The target was a TIGR03761 family integrating conjugative element protein from Gammaproteobacteria.

Target sequence: MPGTTLFSDIRITLHTRVAARLWQAHPTGMLLCLALLRRLLRAEEADDPWAAHWLKQLRIRLNLIAHLLKQKNRRLDQAFASLPGAIHTTQVSNPSPTEFILPLALFSPPGSRLLQQLIDYDLLVRRTLLAWHLGLITQAEKRDFIATIPRLMLQVFSFVNRFRTTGVTRADVRANSPLAQMMAHKLGNLPKKMLAEIQRDDR

Starting nanobody, numbered sequentially rather than by an antibody scheme: EVQLVESGGGLVQTGDSLRLSCAASGSVSNIYWAAWFRQAPGKQRELVARVDNNGNIDYADFAKVRFTISRDTAKQTVYLQMSSLRPEDTAVYYCAVIDIEDLYWGQGTQVTVSS

Backbone model:
Amino acid sequence: MPGTTLFSDIRITLHTRVAARLWQAHPTGMLLCLALLRRLLRAEEADDPWAAHWLKQLRIRLNLIAHLLKQKNRRLDQAFASLPGAIHTTQVSNPSPTEFILPLALFSPPGSRLLQQLIDYDLLVRRTLLAWHLGLITQAEKRDFIATIPRLMLQVFSFVNRFRTTGVTRADVRANSPLAQMMAHKLGNLPKKMLAEIQRDDR
Amino acid sequence: EVQLVESGGGLVQTGDSLRLSCAASGSVSNIYWAAWFRQAPGKQRELVARVDNNGNIDYADFAKVRFTISRDTAKQTVYLQMSSLRPEDTAVYYCAVIDIEDLYWGQGTQVTVSS
């Protein structure tokens, strides 16, 4: 029984303008996306097969972002390793970083992952700018490191925002109910492999 | 159970002003984020303006000059002041709120701007 909800705010500090702009992206920024992800998860828990499909596709998108963050950070690790040992790097930051407040209740496993990736991107940008100022990477590398992740994160925001909760279930799909037909029209057909599994497996 | 109720819409002339209000009909705890969206027939729902709990305010390009979002924390009410209205602003306007528990949507209020 949810008798008393503890109030807890999480403060997120972003030190680069490009990361802060992602938080505030139009039309779907981080806060709305996190809230929509919770709705998506609740729909999947309620046996919505489109929600299950969306979550699988989301995982693939987040895996790509994670891979690219790791790849670019490895390149920067190599670049900084070429510095003399007496040089210690500090992070380049905006002297007036932007703070955002996130209620604890918006956390979810995919939402926390996405949030962590934005925070990791903020750090990647700071490391990229320092490496560029020190002459350790090319201008082409700088542009690539800064531009690639935002495009993918904006696609994640848009993808999550397209989902609509309707109460549809796998039983609706088996019955080809009017609700299942409407969902196929609005969100597209489920993958054929998934449809075959739904028809064979009525658990 | 929380319901958001938008009011203040209606039929107006080009150049007129309107003030939209969004009030909760149940208990809403602390509002962390509030926004106005709009949807014209046959178009996708689009952001108009938003405000978060830390005072960050953000507007769509079409709204930056003509519209103002605000909140009354005592009343837990969100407002959208719209000025210099144009026929292109004709849409159903929706309020959205995130509190400690969930995301809530209103049912919408119609704004119609005649030429």
């Amino acid at each position: 029984m949810p008798g008393t909800t503890l109030f807890s705010d999480i403060r997120i500090t972003l030190h680069t303008r490009v990361a802060a702009r992602l938080w505030q992206a139009h039309p779907t920024g981080m806060l709305l996306c996190l809230a929509l992800l919770r709705r998506l998860l609740r729909a999947e828990e309620a046996d919505d097969p489109w929600a299950a499909h969306w979550l699988k596709q989301l995982r693939i998108r987040l895996n790509l972002i994670a891979h690219l963050l790791k790849q670019k950070n490895r390149r920067l690790d190599q670049a900084f390793a070429s510095l003399p040992g007496a040089i210690h790097t500090t992070q380049v930051s905006n002297p007036s970083p932007t703070e955002f407040i996130l209620p604890l209740a918006l956390f979810s496993p995919p939402g926390s992952r996405l949030l962590q990736q934005l925070i990791d991107y903020d750090l990647l940008v700071r490391r990229t700018l320092l490496a560029w100022h020190l002459g350790l990477i090319t201008q082409a590398e700088k542009r690539d490191f800064i531009a690639t992740i935002p495009r993918l994160m904006l696609q994640v925001f848009s993808f999550v925002n397209r989902f609509r909760t309707t109460g549809v279930t796998r039983a609706d799909v088996r019955a080809n109910s009017p609700l299942a037909q409407m969902m196929a029209h609005k969100l597209g057909n489920l993958p054929k492999k998934m449809l075959a599994e739904i028809q064979r497996d009525d658990r | 159970e929380v319901q958001l109720v938008e009011s203040g819409g209606g039929l107006v002339q080009t150049g007129d002003s309107l003030r939209l209000s969004c009030a909760a009909s149940g208990s809403v705890s602390n509002i962390y984020w509030a926004a106005w969206f709009r949807q014209a027939p046959g178009k996708q729902r689009e952001l108009v303006a938003r405000v978060d709990n830390n005072g960050n305010i953000d507007y769509a390009d079409f709204a930056k000059v003509r519209f103002t979002i605000s909140r009354d924390t005592a009343k837990q009410t969100v407002y959208l002041q719209m000025s210099s209205l144009r026929p292109e602003d004709t849409a159903v306007y929706y309020c959205a709120v995130i509190d400690i528990e969930d995301l809530y949507w209103g049912q919408g209020t119609q704004v119609t701007v005649s030429s």

All structures and binding effects described here came from computation rather than measurement.

The interaction made by the p.Tyr32Leu and p.Glu101Gly variant was predicted to be far weaker than that of the starting design, the initial reference. In CDR1, Tyr32 had hydrogen-bonded to target Asp9 and packed against it, Ile101 and Pro103. In CDR3, Glu101 had bonded to target Thr5 and, through its backbone, Arg38. The variant had no reliable pose, and either edit could have been responsible.

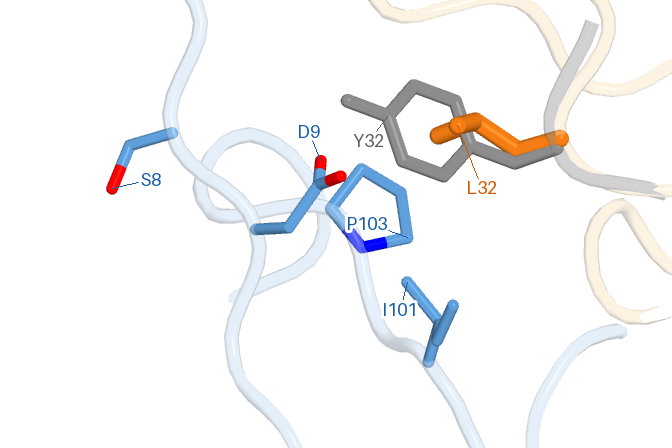
The p.Tyr32Leu edit overlaid on the reference pose, with the old side chain gray, the new one orange and target Asp9, Ile101 and Pro103 blue. Throughout, dashed lines are the polar contacts of just the one model drawn; the text follows the consensus of the predictions, so the two can differ.

With p.Asn53Leu and p.Ile98Thr, affinity probably sank far below the reference. Asn53 in CDR2 had only grazed target Ile101, whereas Ile98 in CDR3 had rested against target Leu31, Ala35 and Leu106. No dependable pose emerged. A smaller, polar threonine plausibly suited that hydrophobic patch poorly, although the edits were not separated.

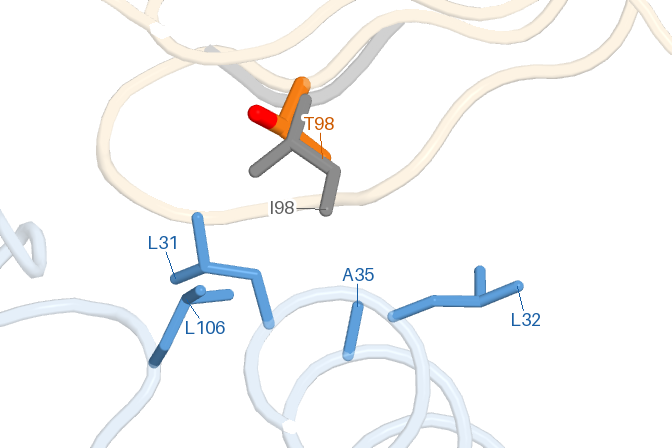
The p.Ile98Thr edit overlaid on the reference pose, near target Leu31, Ala35 and Leu106.

The p.Asn54Gln and p.Asp99Asn variant was predicted to bind better and became the reference. The longer Gln54 in CDR2 still packed against target Ile101 but lacked the original hydrogen bond to the backbone of target Glu99. Binder position 99, now uncharged, brushed target Pro103 as before. These contacts did not explain the gain.

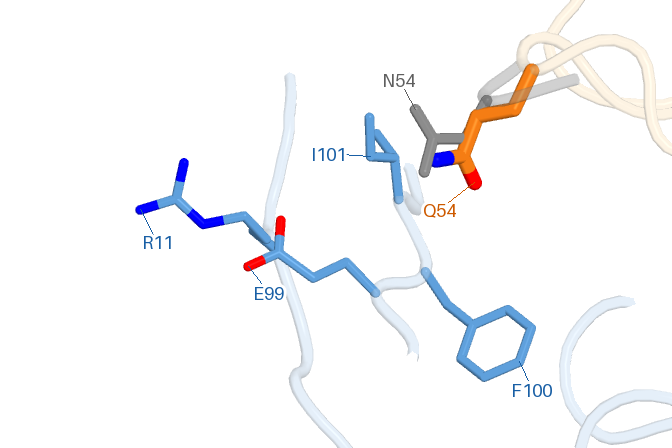
The p.Asn54Gln edit beside target Glu99, Phe100 and Ile101.

Assessed in silico, p.Arg50Phe looked like a major downgrade. Arg50 in CDR2 had packed against target Gln24 and hydrogen-bonded to the backbone of Gln24 and Ala25. A phenyl ring cannot donate such bonds, which probably explained why no credible pose remained.

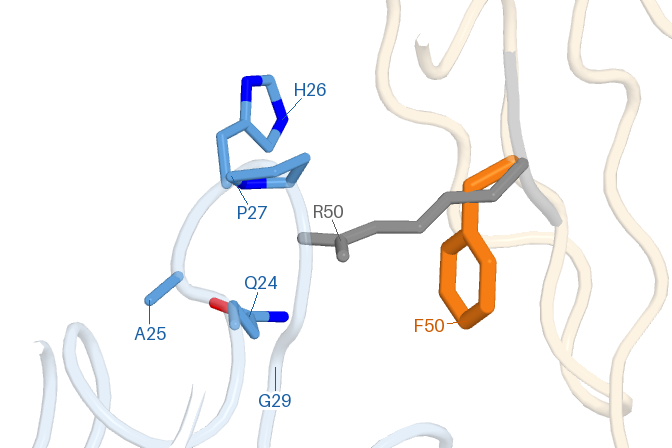
The p.Arg50Phe edit overlaid on the reference pose, near target Gln24, Ala25 and His26.

The edits p.Trp33Phe and p.Glu101Leu left the binder far behind the reference in predicted binding. Trp33 in CDR1 had covered target Leu31 and Leu32, and Glu101 had retained its backbone bond to target Arg38. The variant could not be placed reliably. A smaller ring may have covered the leucines less well, but the loss of charge at binder position 101 could also have mattered.

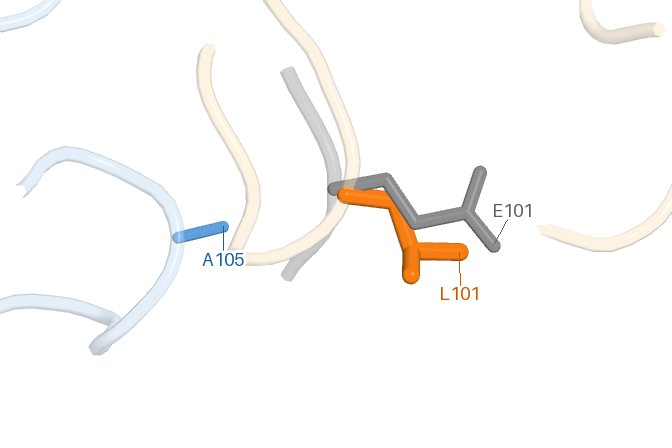
The p.Glu101Leu edit overlaid on the reference pose, near target Ala105.

Once p.Trp33Phe and p.Arg50Tyr were introduced, the binder was expected to hold the target much more loosely. The edits altered both the packing on target Leu31 and Leu32 and the group bonding to the backbone of target Gln24 and Ala25, and the pose became uncertain. Tyrosine's single hydroxyl was probably a poor substitute for arginine's several donors.

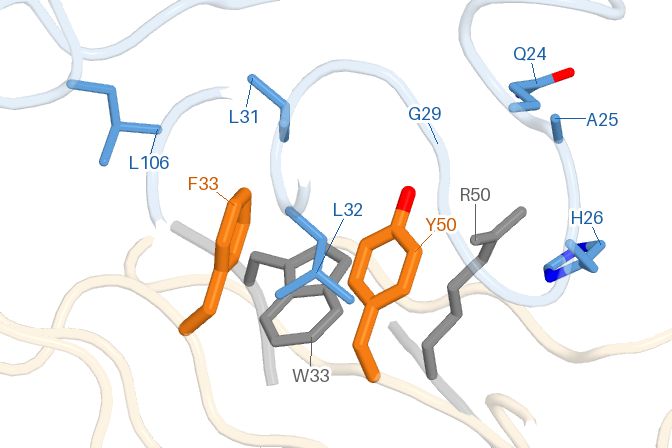
The p.Arg50Tyr and p.Trp33Phe edits beside target Gln24, Ala25, Leu31 and Leu32.

The modelled interaction of the p.Tyr32Glu and p.Asp58His variant lost much of the reference's strength. Tyr32 had bonded to target Asp9 and packed against it, Leu102 and Pro103, while Asp58 in CDR2 had lain against target His26. No trustworthy pose was found. Glutamate might have repelled target Asp9, though the histidine's share was unknown.

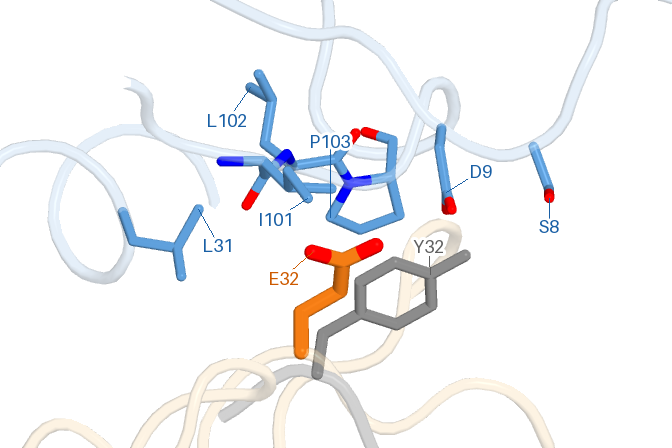
The p.Tyr32Glu edit overlaid on the reference pose, near target Asp9, Leu102 and Pro103.

The affinity of the p.Ile100Thr variant probably rose far above the reference, which it replaced. In CDR3, Ile100 had only skimmed target Ser8, Pro103 and Ala105, and Thr100 touched Phe7, Pro103 and Ala105 just as lightly. Elsewhere, Arg50 gained a bond to the backbone of target Pro27 and binder Asn56 packed against target Gln24, while binder Leu103 lost contact with target Leu36. The smaller, polar residue may have let the whole nanobody settle more favorably.

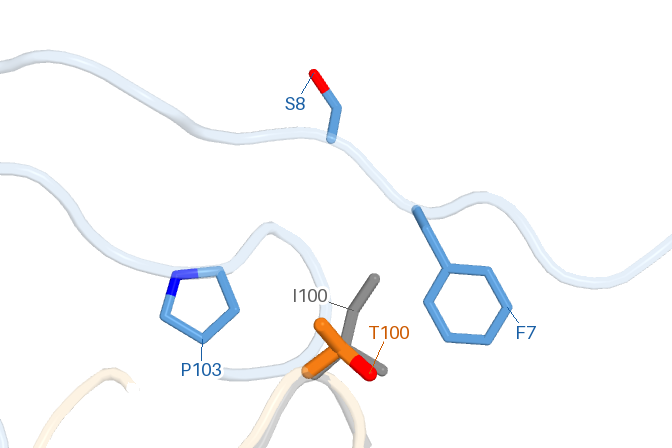
The p.Ile100Thr edit beside target Phe7, Ser8 and Pro103.

The p.Trp33Tyr and p.Leu103Asp variant was set aside, being predicted to bind far worse. Trp33 had packed against target Leu31 and Leu32, and Leu103 in CDR3 against target Leu32 and Ala35. No convincing pose survived. A smaller ring and a carboxylate both seemed ill suited to this nonpolar helical surface.

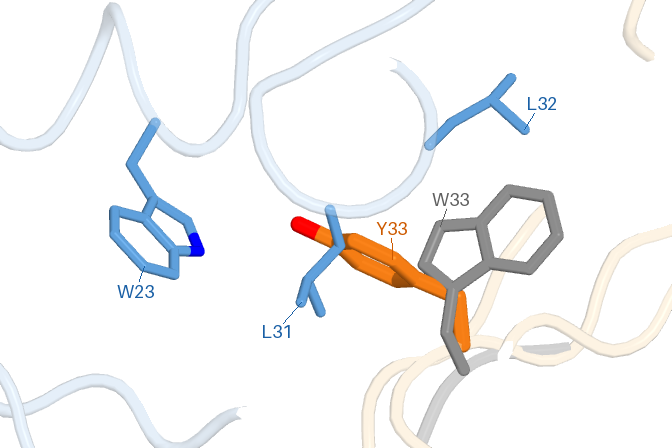
The p.Trp33Tyr edit overlaid on the reference pose, near target Trp23, Leu31 and Leu32.

In silico, p.Asp58Asn with p.Glu101Trp appeared to be a severe setback. In this reference, Asp58 both packed against and hydrogen-bonded to target His26, and the Glu101 backbone bonded to target Arg38. The variant lacked a reliable pose. Two negative charges had been removed and a bulky ring added, and the contacts could not distinguish these effects.

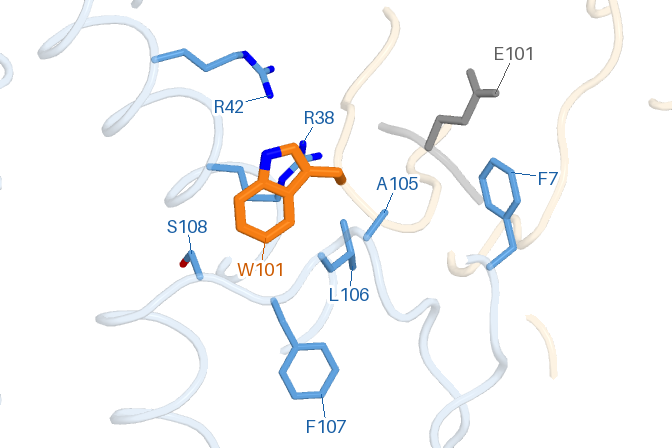
The p.Glu101Trp edit overlaid on the reference pose, near target Arg38, Arg42 and Ala105.

The pair p.Gln54Met and p.Asn99Tyr greatly underperformed the reference in predicted binding. Gln54 by then bonded to the backbone of target Glu99 as well as packing against Ile101, whereas Asn99 made only glancing contact with target Pro103. The pose was left unresolved. Methionine's inability to donate that bond, or crowding by tyrosine, might have been the cause.

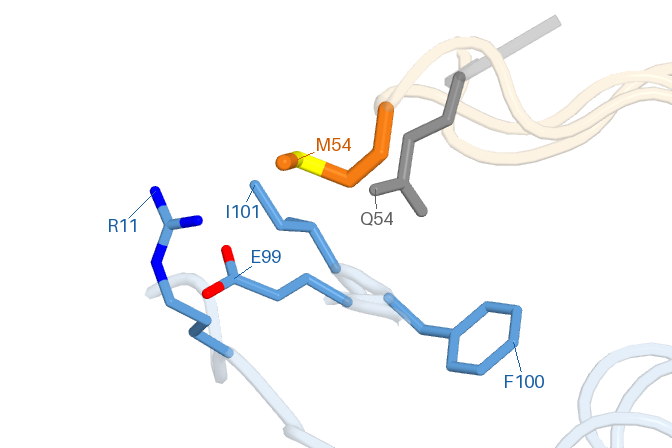
The p.Gln54Met edit beside target Glu99, Phe100 and Ile101.

With p.Asp58Asn alone, the binder was expected to bind more loosely. The hydrogen bond and packing with target His26 gave way to faint contacts with Gln24 and His26, suggesting that a carboxylate partnered the histidine better than an amide. The loss was milder than with the earlier pair, so p.Glu101Trp had probably added to that decline.

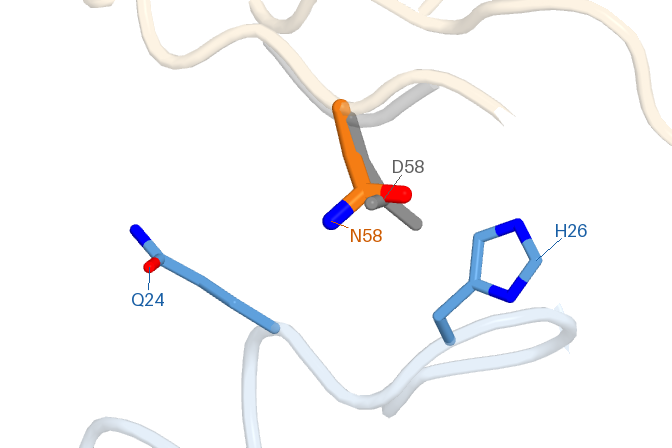
The p.Asp58Asn edit beside target Gln24 and His26.

The computed interaction of the p.Tyr32Phe variant weakened sharply against the reference. Phe32 still packed against target Asp9, Ile101 and Pro103, but the hydrogen bond to Asp9 and the contact with Leu102 disappeared, as did the packing of binder Asn56 on target Gln24. Since only a hydroxyl had been removed, that group appeared to be an important anchor.

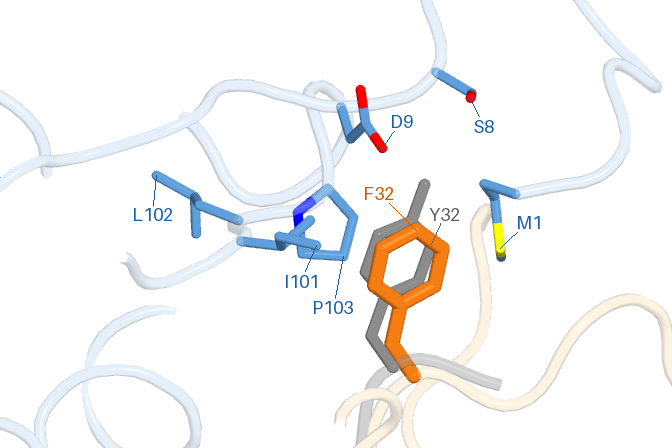
The p.Tyr32Phe edit beside target Asp9, Ile101, Leu102 and Pro103.

When p.Tyr32Phe was combined with p.Asp52Ser, affinity probably fell far below the reference. Asp52 in CDR2 had made no persistent contact with the target, and the variant had no dependable pose. Serine evidently did not compensate for losing the hydroxyl that bonded to target Asp9.

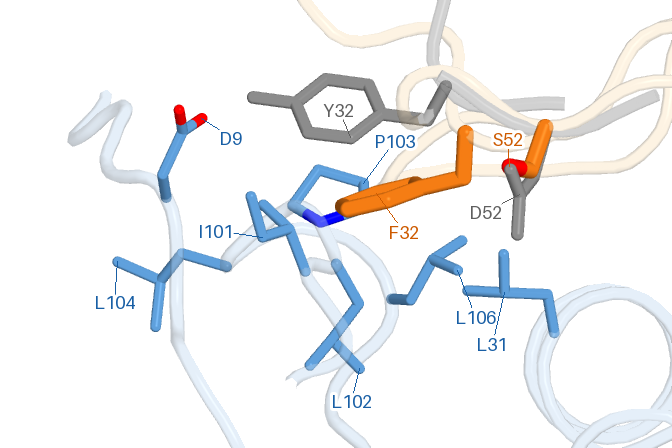
The p.Tyr32Phe and p.Asp52Ser edits overlaid on the reference pose, near target Asp9, Ile101 and Pro103.

The p.Asn53Ser and p.Asp58Glu variant was predicted to bind much worse and was dropped. Ser53 grazed target Ile101 as asparagine had, but Glu58 lost the hold on target His26, and Tyr32 no longer packed against target Leu102. Glutamate preserved the charge, so side-chain length probably mattered too, although a contribution from serine could not be excluded.

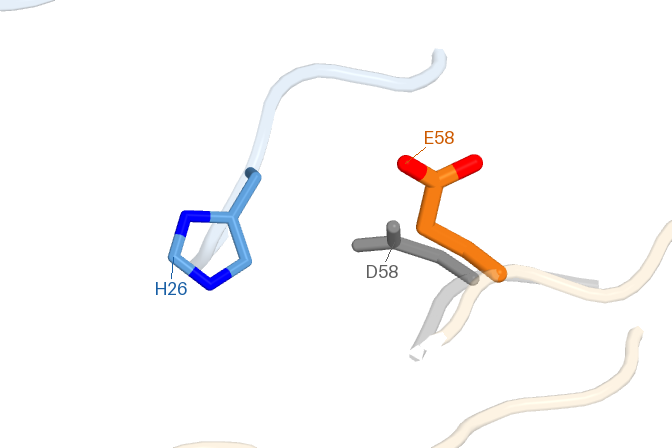
The p.Asp58Glu edit beside target His26.

Evaluated in silico, p.Arg50Gly with p.Leu103Met looked like a steep decline. Arg50 had bonded to the backbone of target Gln24, Ala25 and Pro27, and Leu103 had packed against target Leu32 and Ala35. No credible pose was obtained. Methionine remained hydrophobic, making removal of the arginine side chain the likelier, though unproven, cause.

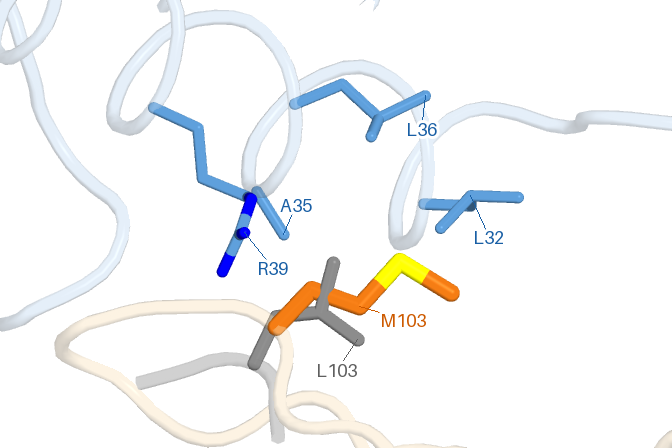
The p.Leu103Met edit overlaid on the reference pose, near target Leu32, Ala35 and Arg39.

The edits p.Asn30Arg and p.Asn53Ile outperformed the reference in predicted binding and were kept. Asn30 in CDR1 had made no lasting contact, whereas Arg30 formed a salt bridge with target Asp9. Ile53 packed against target Ile101, which asparagine had only brushed. Both new contacts were chemically complementary, and either or both could have supplied the gain.

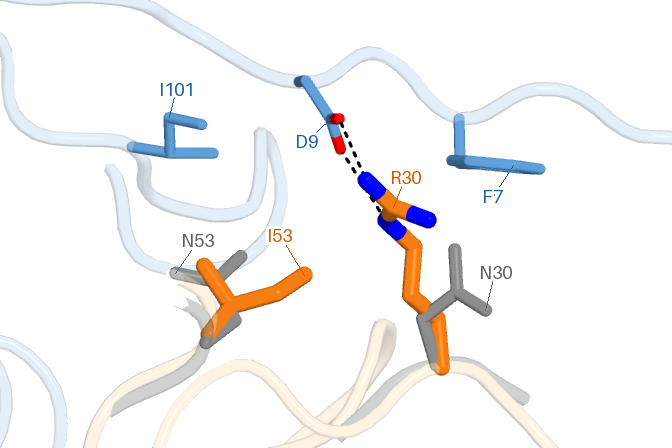
The p.Asn30Arg and p.Asn53Ile edits beside target Phe7, Asp9 and Ile101.

This variant was the best overall. It carried p.Asn30Arg, p.Asn53Ile, p.Asn54Gln, p.Asp99Asn and p.Ile100Thr, had a confidently modelled interface, and was predicted to bind far better than the starting design.

Final sequence: EVQLVESGGGLVQTGDSLRLSCAASGSVSRIYWAAWFRQAPGKQRELVARVDIQGNIDYADFAKVRFTISRDTAKQTVYLQMSSLRPEDTAVYYCAVINTEDLYWGQGTQVTVSS

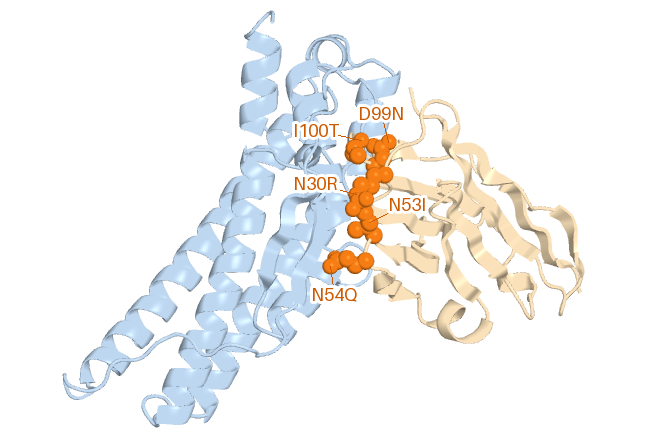
The final complex, with the target pale blue, the binder pale orange and the side chains that differ from the start shown as orange spheres.

Overall, the predictions favored a binder that matched polar anchors to hydrophobic packing. Single edits gave the clearest support for Tyr32, with its hydroxyl on target Asp9, for Arg50, donating bonds to the target backbone at Gln24, Ala25, Pro27 and Thr28, and for the short, acidic Asp58 at target His26. They also favored threonine over isoleucine at binder position 100, which finally packed against target Phe7.

Paired edits supported, less directly, a positive Arg30 near target Asp9, a hydrophobic Ile53 on target Ile101, and Gln54 bonding to the backbone of target Glu99 and Ile101. They likewise favored keeping the large, nonpolar Trp33, Ile98 and Leu103 over the patch formed by target Leu31, Leu32, Ala35 and Leu106. Framework Leu47, against target His26 and Pro27, and binder Asp102, salt-bridged to target Arg38 and Arg42, were never varied. The predictions argued against removing the anchors' hydrogen-bonding groups, neutralizing or lengthening Asp58 and, more tentatively, replacing Glu101 or putting smaller or polar side chains on the hydrophobic patch.